Mutating a minibinder against a Rhizoctonia solani lectin domain

The surface this binder covers on the ricin B lectin domain-containing protein from Rhizoctonia solani consists of a largely hydrophobic loop carrying a lysine, together with neighbouring strands and loops. The binder is a helical miniprotein of 63 residues. None of the designs here has been made or assayed, so every structure and binding effect is a prediction.

Target sequence: MSTPSSGPYRISQPNDNLLTMQDNLVGSPISILTPTGNPEEQDWHLQNEGGSITLKNLKHNLYAGVEENNEPGAPVVGVAAPFKWKLKAAEPSKFLLYVDGADEPLYLDYSLLKAFPPRTALSPQPGTPWTLQRVE

Starting binder: SMTLKEKFIAAGKEAKEEEGLEITDEEIEKYADEFLEQIDDYGADGYSDEQLVDQFLIYLMLD

Folding the sequences together gives this model.
């Protein structure tokens, strides 16, 4: 299964729930929202790094990443420096996005915090694969 | 027709039956009130009721 080519993507969970960066503040949570209001907040430049990718929000120019150690439950937030994600293919155009934790892989998933908008966090459970849909 | 709160509660009860959620009808109503407050605070005017119902169902399932 080939790694996605570099370029602009929407990154989604079922029912049009899109990975979203809602502001330009480092450390602000990355959320999961349906398409609304500010669609450019839901477009990501995927840069293929030859074994990993980075995800840079096209509106706010911050990366999806983790500020400190990769730990279970760590919030996924906007970061200023490139942050590398690994991919595990599940189906055509569907991938688990993960990082190496201390003892186990940790996956991009919904945070368990009951909040609106829903937030993202690292999870030791793989969860539902993300659909990477090329925008152009 | 139905208010947004009534739509949340109806959808939550349907999902409870279909998914077998371990949640009471009283909890569904409580979470609907909480969710309404959060979407009001967030400013969700650009969202359709259907979109907000989908988001409410996600909210119910977070634990």
């Amino acid at each position: 299964m080939s790694t996605p080519s570099s370029g602009p993507y929407r990154i989604s969970q079922p029912n049009d729930n899109l990975l979203t960066m809602q502001d330009n503040l480092v450390g602000s949570p990355i959320s999961i929202l349906t398409p609304t209001g500010n669609p450019e907040e839901q477009d990501w430049h995927l840069q293929n790094e030859g074994g990993s990718i980075t995800l840079k929000n096209l509106k706010h120019n911050l990366y999806a990443g983790v500020e400190e150690n990769n730990e279970p439950g760590a919030p996924v937030v906007g970061v200023a420096a490139p942050f590398k994600w690994k991919l595990k293919a599940a189906e055509p155009s569907k991938f688990l996005l993960y990082v190496d934790g201390a003892d186990e892989p940790l996956y991009l998933d919904y945070s368990l915090l009951k909040a609106f908008p829903p937030r993202t966090a690292l999870s030791p459970q793989p969860g539902t694969p993300w659909t990477l849909q090329r925008v152009e | 027709s139905m208010t947004l709160k009534e739509k949340f509660i109806a959808a939550g009860k349907e999902a409870k039956e279909e998914e077998g959620l371990e949640i009471t009808d009283e909890e569904i109503e409580k979470y609907a009130d909480e969710f309404l407050e959060q979407i009001d605070d967030y400013g969700a005017d650009g969202y359709s009721d259907e979109q907000l119902v989908d988001q409410f169902l996600i909210y119910l399932m977070l634990d």

At the start, binder Phe35, Gln38, Ile39, Tyr42 and Gln55 gather around target Phe116, while binder Tyr31, Tyr59, Leu60 and Leu62 meet target Lys114. Every mutation is in the binder, and each mutant is compared with the parent sequence, meaning the best design up to that point.

The first mutation is p.Gln55Phe in helix 3, where the glutamine hydrogen bonds to target Asn17 and rests against Phe116. The mutant is predicted to perform better than the parent sequence. The new ring gives up the hydrogen bond but reaches target Leu33, Thr34, Phe116 and Pro118, and covering this mostly nonpolar patch probably more than repays the loss. Although binder Leu62 also loses contact with target Tyr110, Phe55 is carried forward.

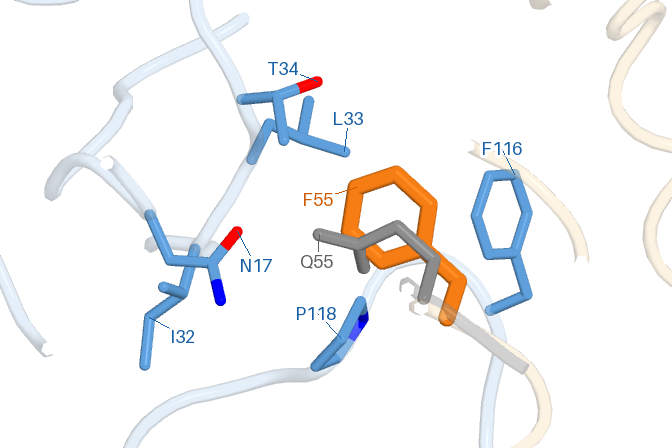
The p.Gln55Phe site, with the old side chain in gray, the new one in orange, and target residues including Asn17, Leu33, Phe116 and Pro118 in blue. Each close-up shows one of several predicted models, with close polar atoms joined by dashes; only those that persist from model to model count as bonds in the text.

In the same helix, p.Tyr59Phe alters a residue that lies against target Lys114 and Ala115 and hydrogen bonds to that lysine through its backbone. Predicted affinity is maintained, and Tyr59 stays. Phenylalanine makes the same contacts, which suggests that the hydroxyl adds little.

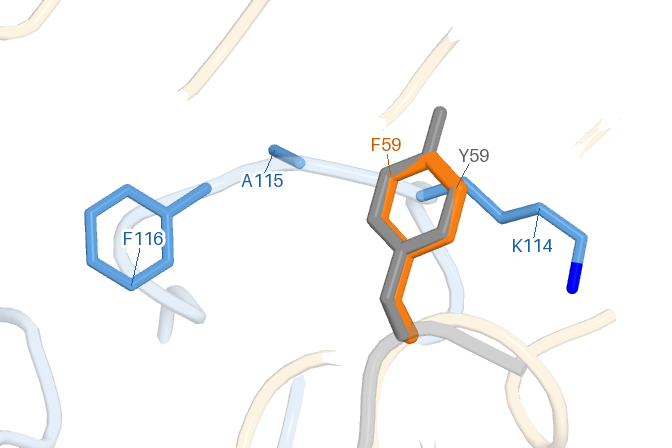
Mutation p.Tyr59Phe beside target Lys114, Ala115 and Phe116.

At the C terminus, p.Asp63Leu replaces an aspartate that only grazes target Leu112. In the modelling, this mutant matches the parent sequence and is not kept. Leu63 settles against target Lys114, but binder Leu62 trades its contacts with Leu112 and Lys114, including a backbone hydrogen bond, for one with target Tyr110. The gains and losses may simply cancel.

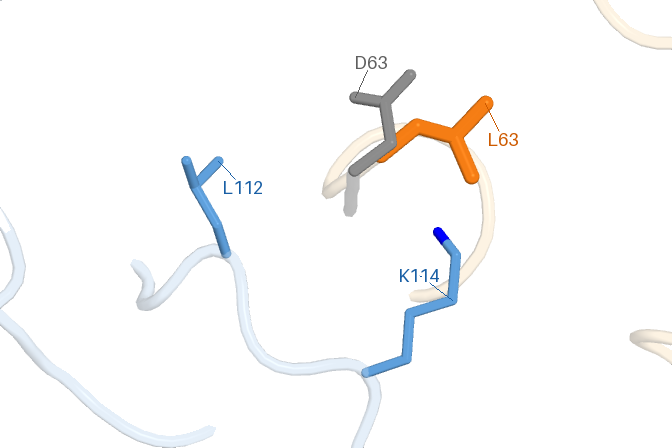
Mutation p.Asp63Leu with target Leu112 and Lys114.

With p.Phe55Leu, a branched side chain replaces the ring that covers target Leu33, Thr34, Phe116 and Pro118. The binder is expected to bind far less tightly, so Phe55 remains. No reliable bound arrangement emerges, leaving no contacts to inspect. Since leucine is also nonpolar, the ring's size or flat shape probably matters.

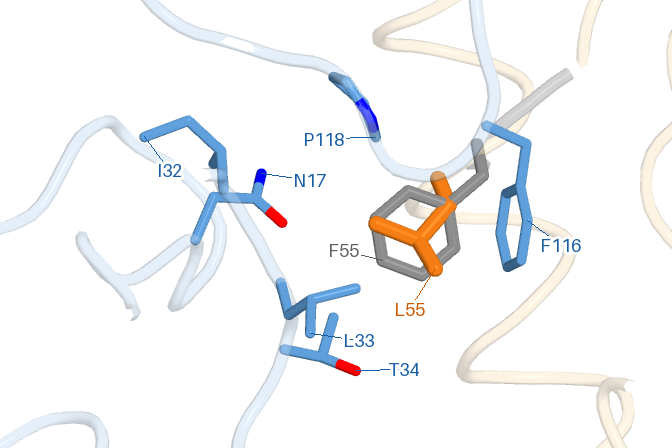
Mutation p.Phe55Leu among target Leu33, Thr34, Phe116 and Pro118.

The mutation p.Phe55Asp exchanges the same ring, on the same target patch, for a short acidic side chain. Computed binding strength seems far lower than for the parent sequence, and the mutant is dropped. Again the binder cannot be placed with confidence. Aspartate would plausibly cover little of the patch while paying to shed the water around its charge.

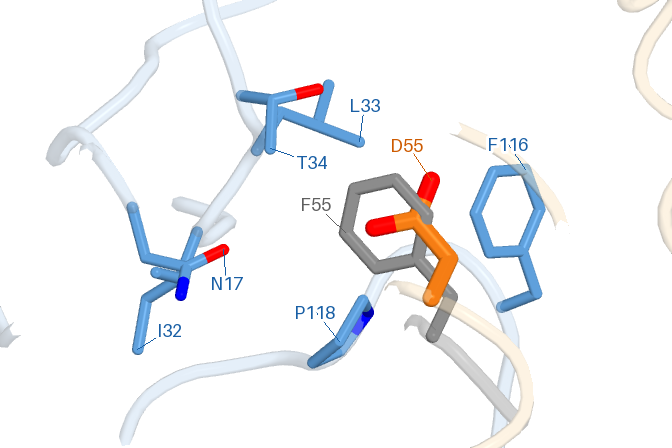
Mutation p.Phe55Asp with target Asn17, Leu33, Phe116 and Pro118.

Next door in helix 3, p.Asp54Asn changes a residue with no persistent target contact. The mutant shows improved predicted binding and becomes the parent sequence. Asn54 only brushes target Asn15, and binder Ile58 loses a contact with target Pro118, so the contacts do not explain the gain. Removing a charge from a very acidic binder near the interface is one possible cause.

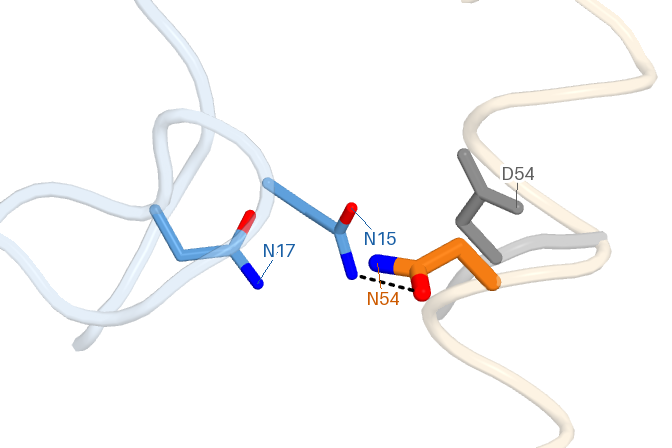
Mutation p.Asp54Asn near target Asn15 and Asn17.

In helix 2, p.Tyr42Glu replaces a tyrosine that hydrogen bonds to target Gln22 and leans on Phe116 and Pro117. This mutant is predicted to perform far worse than the parent sequence and is discarded. The model gives no dependable complex. Glutamate can accept a hydrogen bond, but it presumably cannot replace a broad aromatic face against the target's phenylalanine and proline rings.

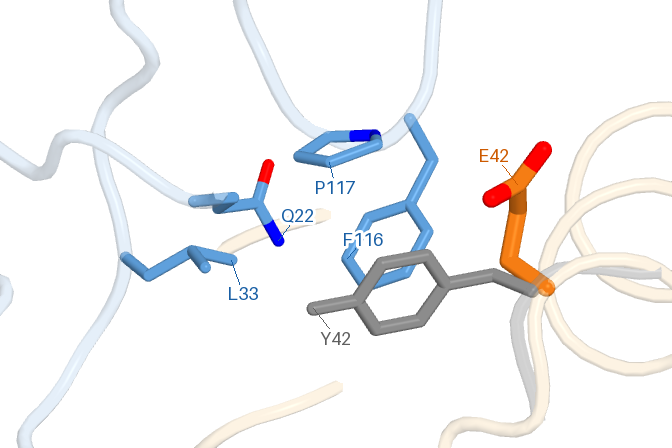
Mutation p.Tyr42Glu with target Gln22, Leu33, Phe116 and Pro117.

In the loop between helices 2 and 3, p.Ala44Leu enlarges a residue that lightly touches target Phe116. Predicted affinity decreases sharply, so Ala44 stays. The leucine finds no lasting target contact, although binder Ile58 and Leu62 gain contacts with target Pro118 and Leu113, respectively. Those changes do not account for the drop; perhaps the extra bulk disturbs the binder's loop.

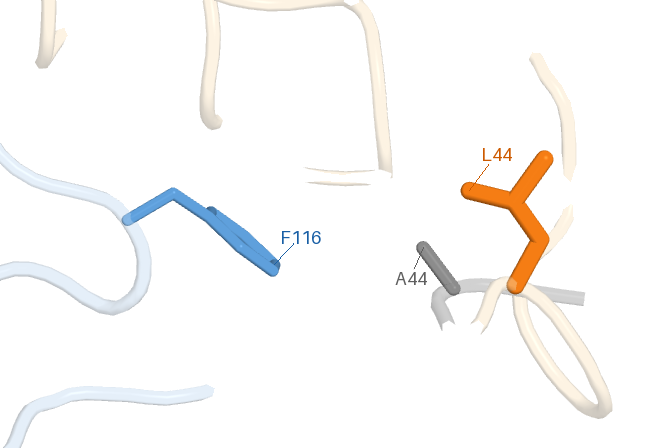
Mutation p.Ala44Leu and target Phe116.

Back in helix 2, p.Gln38Phe replaces a glutamine that sits against target Ala115 and hydrogen bonds to the backbone of Phe116. The mutant underperforms the parent sequence in the prediction and is set aside. Phe38 touches both target residues but cannot form the hydrogen bond. An exposed backbone group needs a polar partner, and the added packing apparently does not make up for losing one.

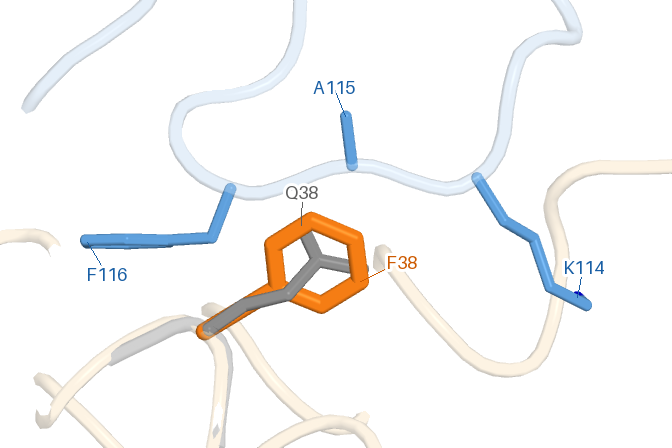
Mutation p.Gln38Phe beside target Lys114, Ala115 and Phe116.

Early in helix 3, p.Gln51Glu puts a charge on a side chain that just reaches target Thr34. The binder is expected to bind more tightly, and Glu51 joins Phe55 and Asn54 in the parent sequence. The glutamate hydrogen bonds to Thr34, a likely source of the gain, since a carboxylate is a good acceptor for a threonine hydroxyl. Removing an acid helps at binder position 54 and adding one helps here, so local surroundings seem to count for more than net charge.

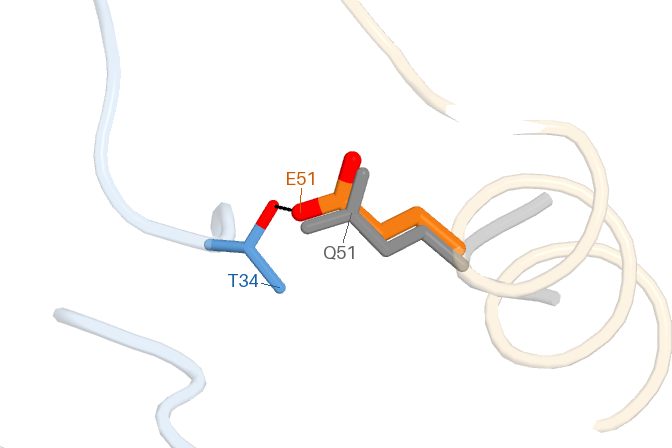
Mutation p.Gln51Glu and target Thr34.

The mutation p.Gly46Asp adds a side chain at a loop position that makes no regular contact with the target. Modelled binding strength seems much lower than for the parent sequence, which keeps Gly46. There is no trustworthy bound structure to explain why. Glycine allows backbone angles that other residues adopt less easily, so the loop may need it, though the added charge could also be responsible.

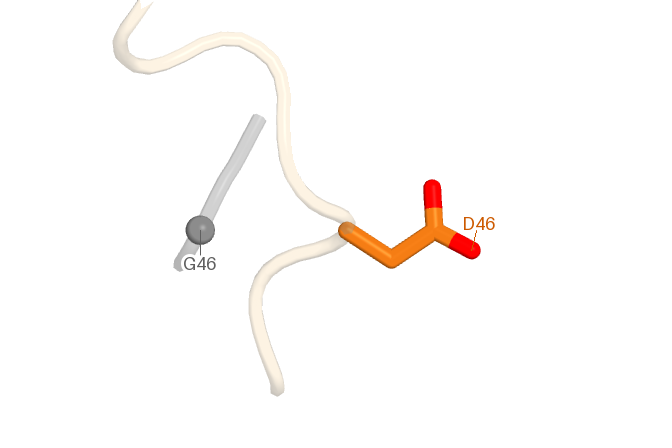
The p.Gly46Asp mutant laid onto the pose of the parent sequence, with no target residue near enough to draw.

In helix 2, p.Tyr31Phe removes the hydroxyl from a ring lying against target Lys114. The mutant shows essentially unchanged predicted binding and is not adopted. Phe31 keeps the lysine contact, and binder Glu51 picks up some packing against target Thr34. The ring probably does the work here, as either aromatic residue can lie along the hydrocarbon part of a lysine.

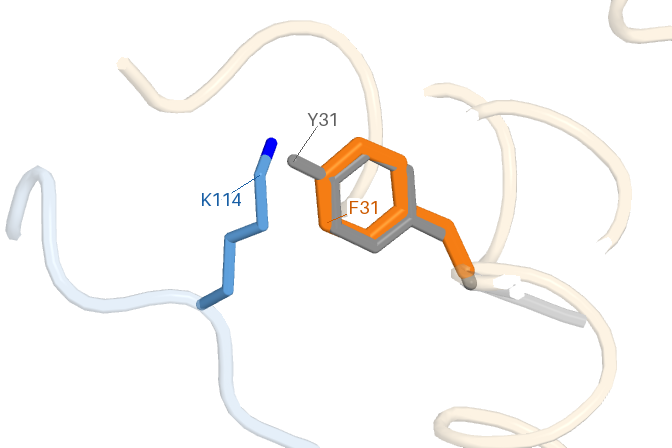
Mutation p.Tyr31Phe next to target Lys114.

Now p.Tyr59Phe comes up in the updated parent sequence, where the tyrosine still contacts target Lys114 and Ala115. It is predicted to perform on par, so Tyr59 is retained. The packing and the backbone hydrogen bond to Lys114 both survive, again suggesting a dispensable hydroxyl.

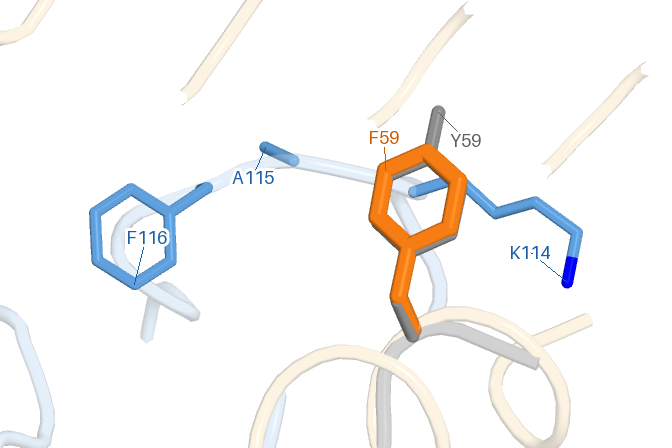
Mutation p.Tyr59Phe with target Lys114, Ala115 and Phe116.

Over in helix 1, p.Ala15Thr changes an alanine that has no stable contact with the target. Computed affinity holds roughly steady, and the alanine stays. Threonine makes no stable contact either, so the position probably lies too far from the interface for this modest change to register.

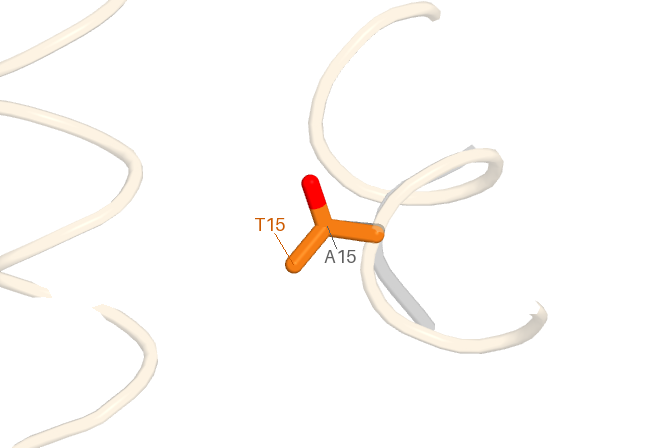
Mutation p.Ala15Thr, with no target residue close enough to show.

With p.Phe55Val, a small branched residue takes the place of the ring spanning target Leu33, Thr34, Phe116 and Pro118. The mutant falls far behind the parent sequence in the modelling and is rejected. Valine still touches Phe116 and Pro118 but misses Leu33 and Thr34. Binder Glu51 also loses its hydrogen bond to target Thr34, while binder Asn54 gains one to target Asn17. Taken with glutamine, leucine and aspartate, this suggests that the site needs a side chain large and flat enough to bridge the whole patch.

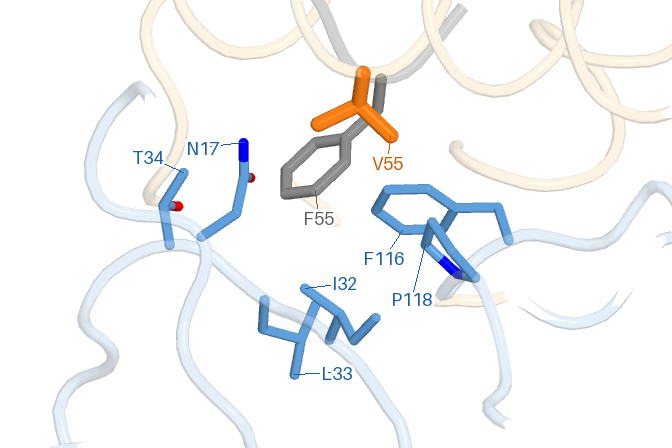
Mutation p.Phe55Val among target Leu33, Thr34, Phe116 and Pro118.

In the loop before helix 3, p.Tyr47Ile replaces a tyrosine that skims target Leu33, Thr34, Thr36 and Phe116. The binder is expected to bind more tightly, and the mutation is kept. Ile47 sits against target Phe116, while binder Glu51 and Phe55 gain packing against target Thr34 and Asn17, respectively. A compact nonpolar side chain may fit better here and let helix 3 settle closer.

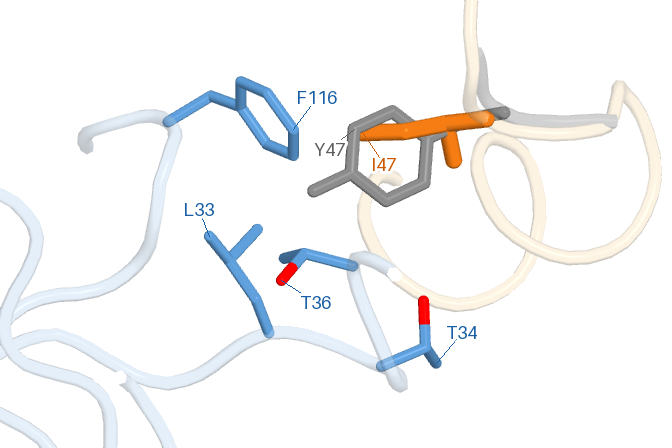
Mutation p.Tyr47Ile with target Leu33, Thr34, Thr36 and Phe116.

The best design overall carries p.Tyr47Ile, p.Gln51Glu, p.Asp54Asn and p.Gln55Phe. It is predicted to bind far better than the starting binder, and its interface is modelled with confidence.

Final binder: SMTLKEKFIAAGKEAKEEEGLEITDEEIEKYADEFLEQIDDYGADGISDEELVNFFLIYLMLD

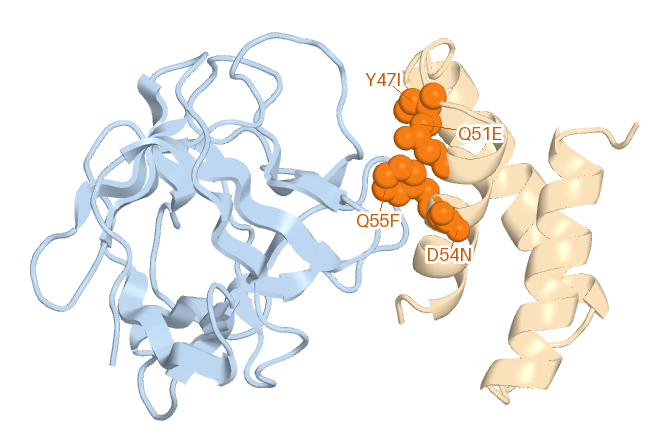
The whole final complex, with the target in pale blue, the binder in pale orange and the side chains that differ from the start as orange spheres.

For this target, the predictions favor a largely nonpolar cradle around target Phe116, built from binder Phe35, Ile39, Tyr42, Ile47, Leu52 and Phe55. Among the residues tried, they prefer aromatic rings at positions 42 and 55 and a compact hydrophobe at 47. Around that cradle they favor hydrogen bonds from binder Gln38 to the target Phe116 backbone, binder Tyr42 to target Gln22, and binder Glu51 to target Thr34, along with a neutral amide at position 54. Target Lys114 is held by the backbone of binder residues 59, 60 and 62 and by rings at 31 and 59, where tyrosine and phenylalanine serve about equally. The predictions argue against a smaller or charged residue at binder position 55, an acid in place of Tyr42 or Gly46, leucine's bulk at 44, and trading the Gln38 hydrogen bond for a nonpolar ring.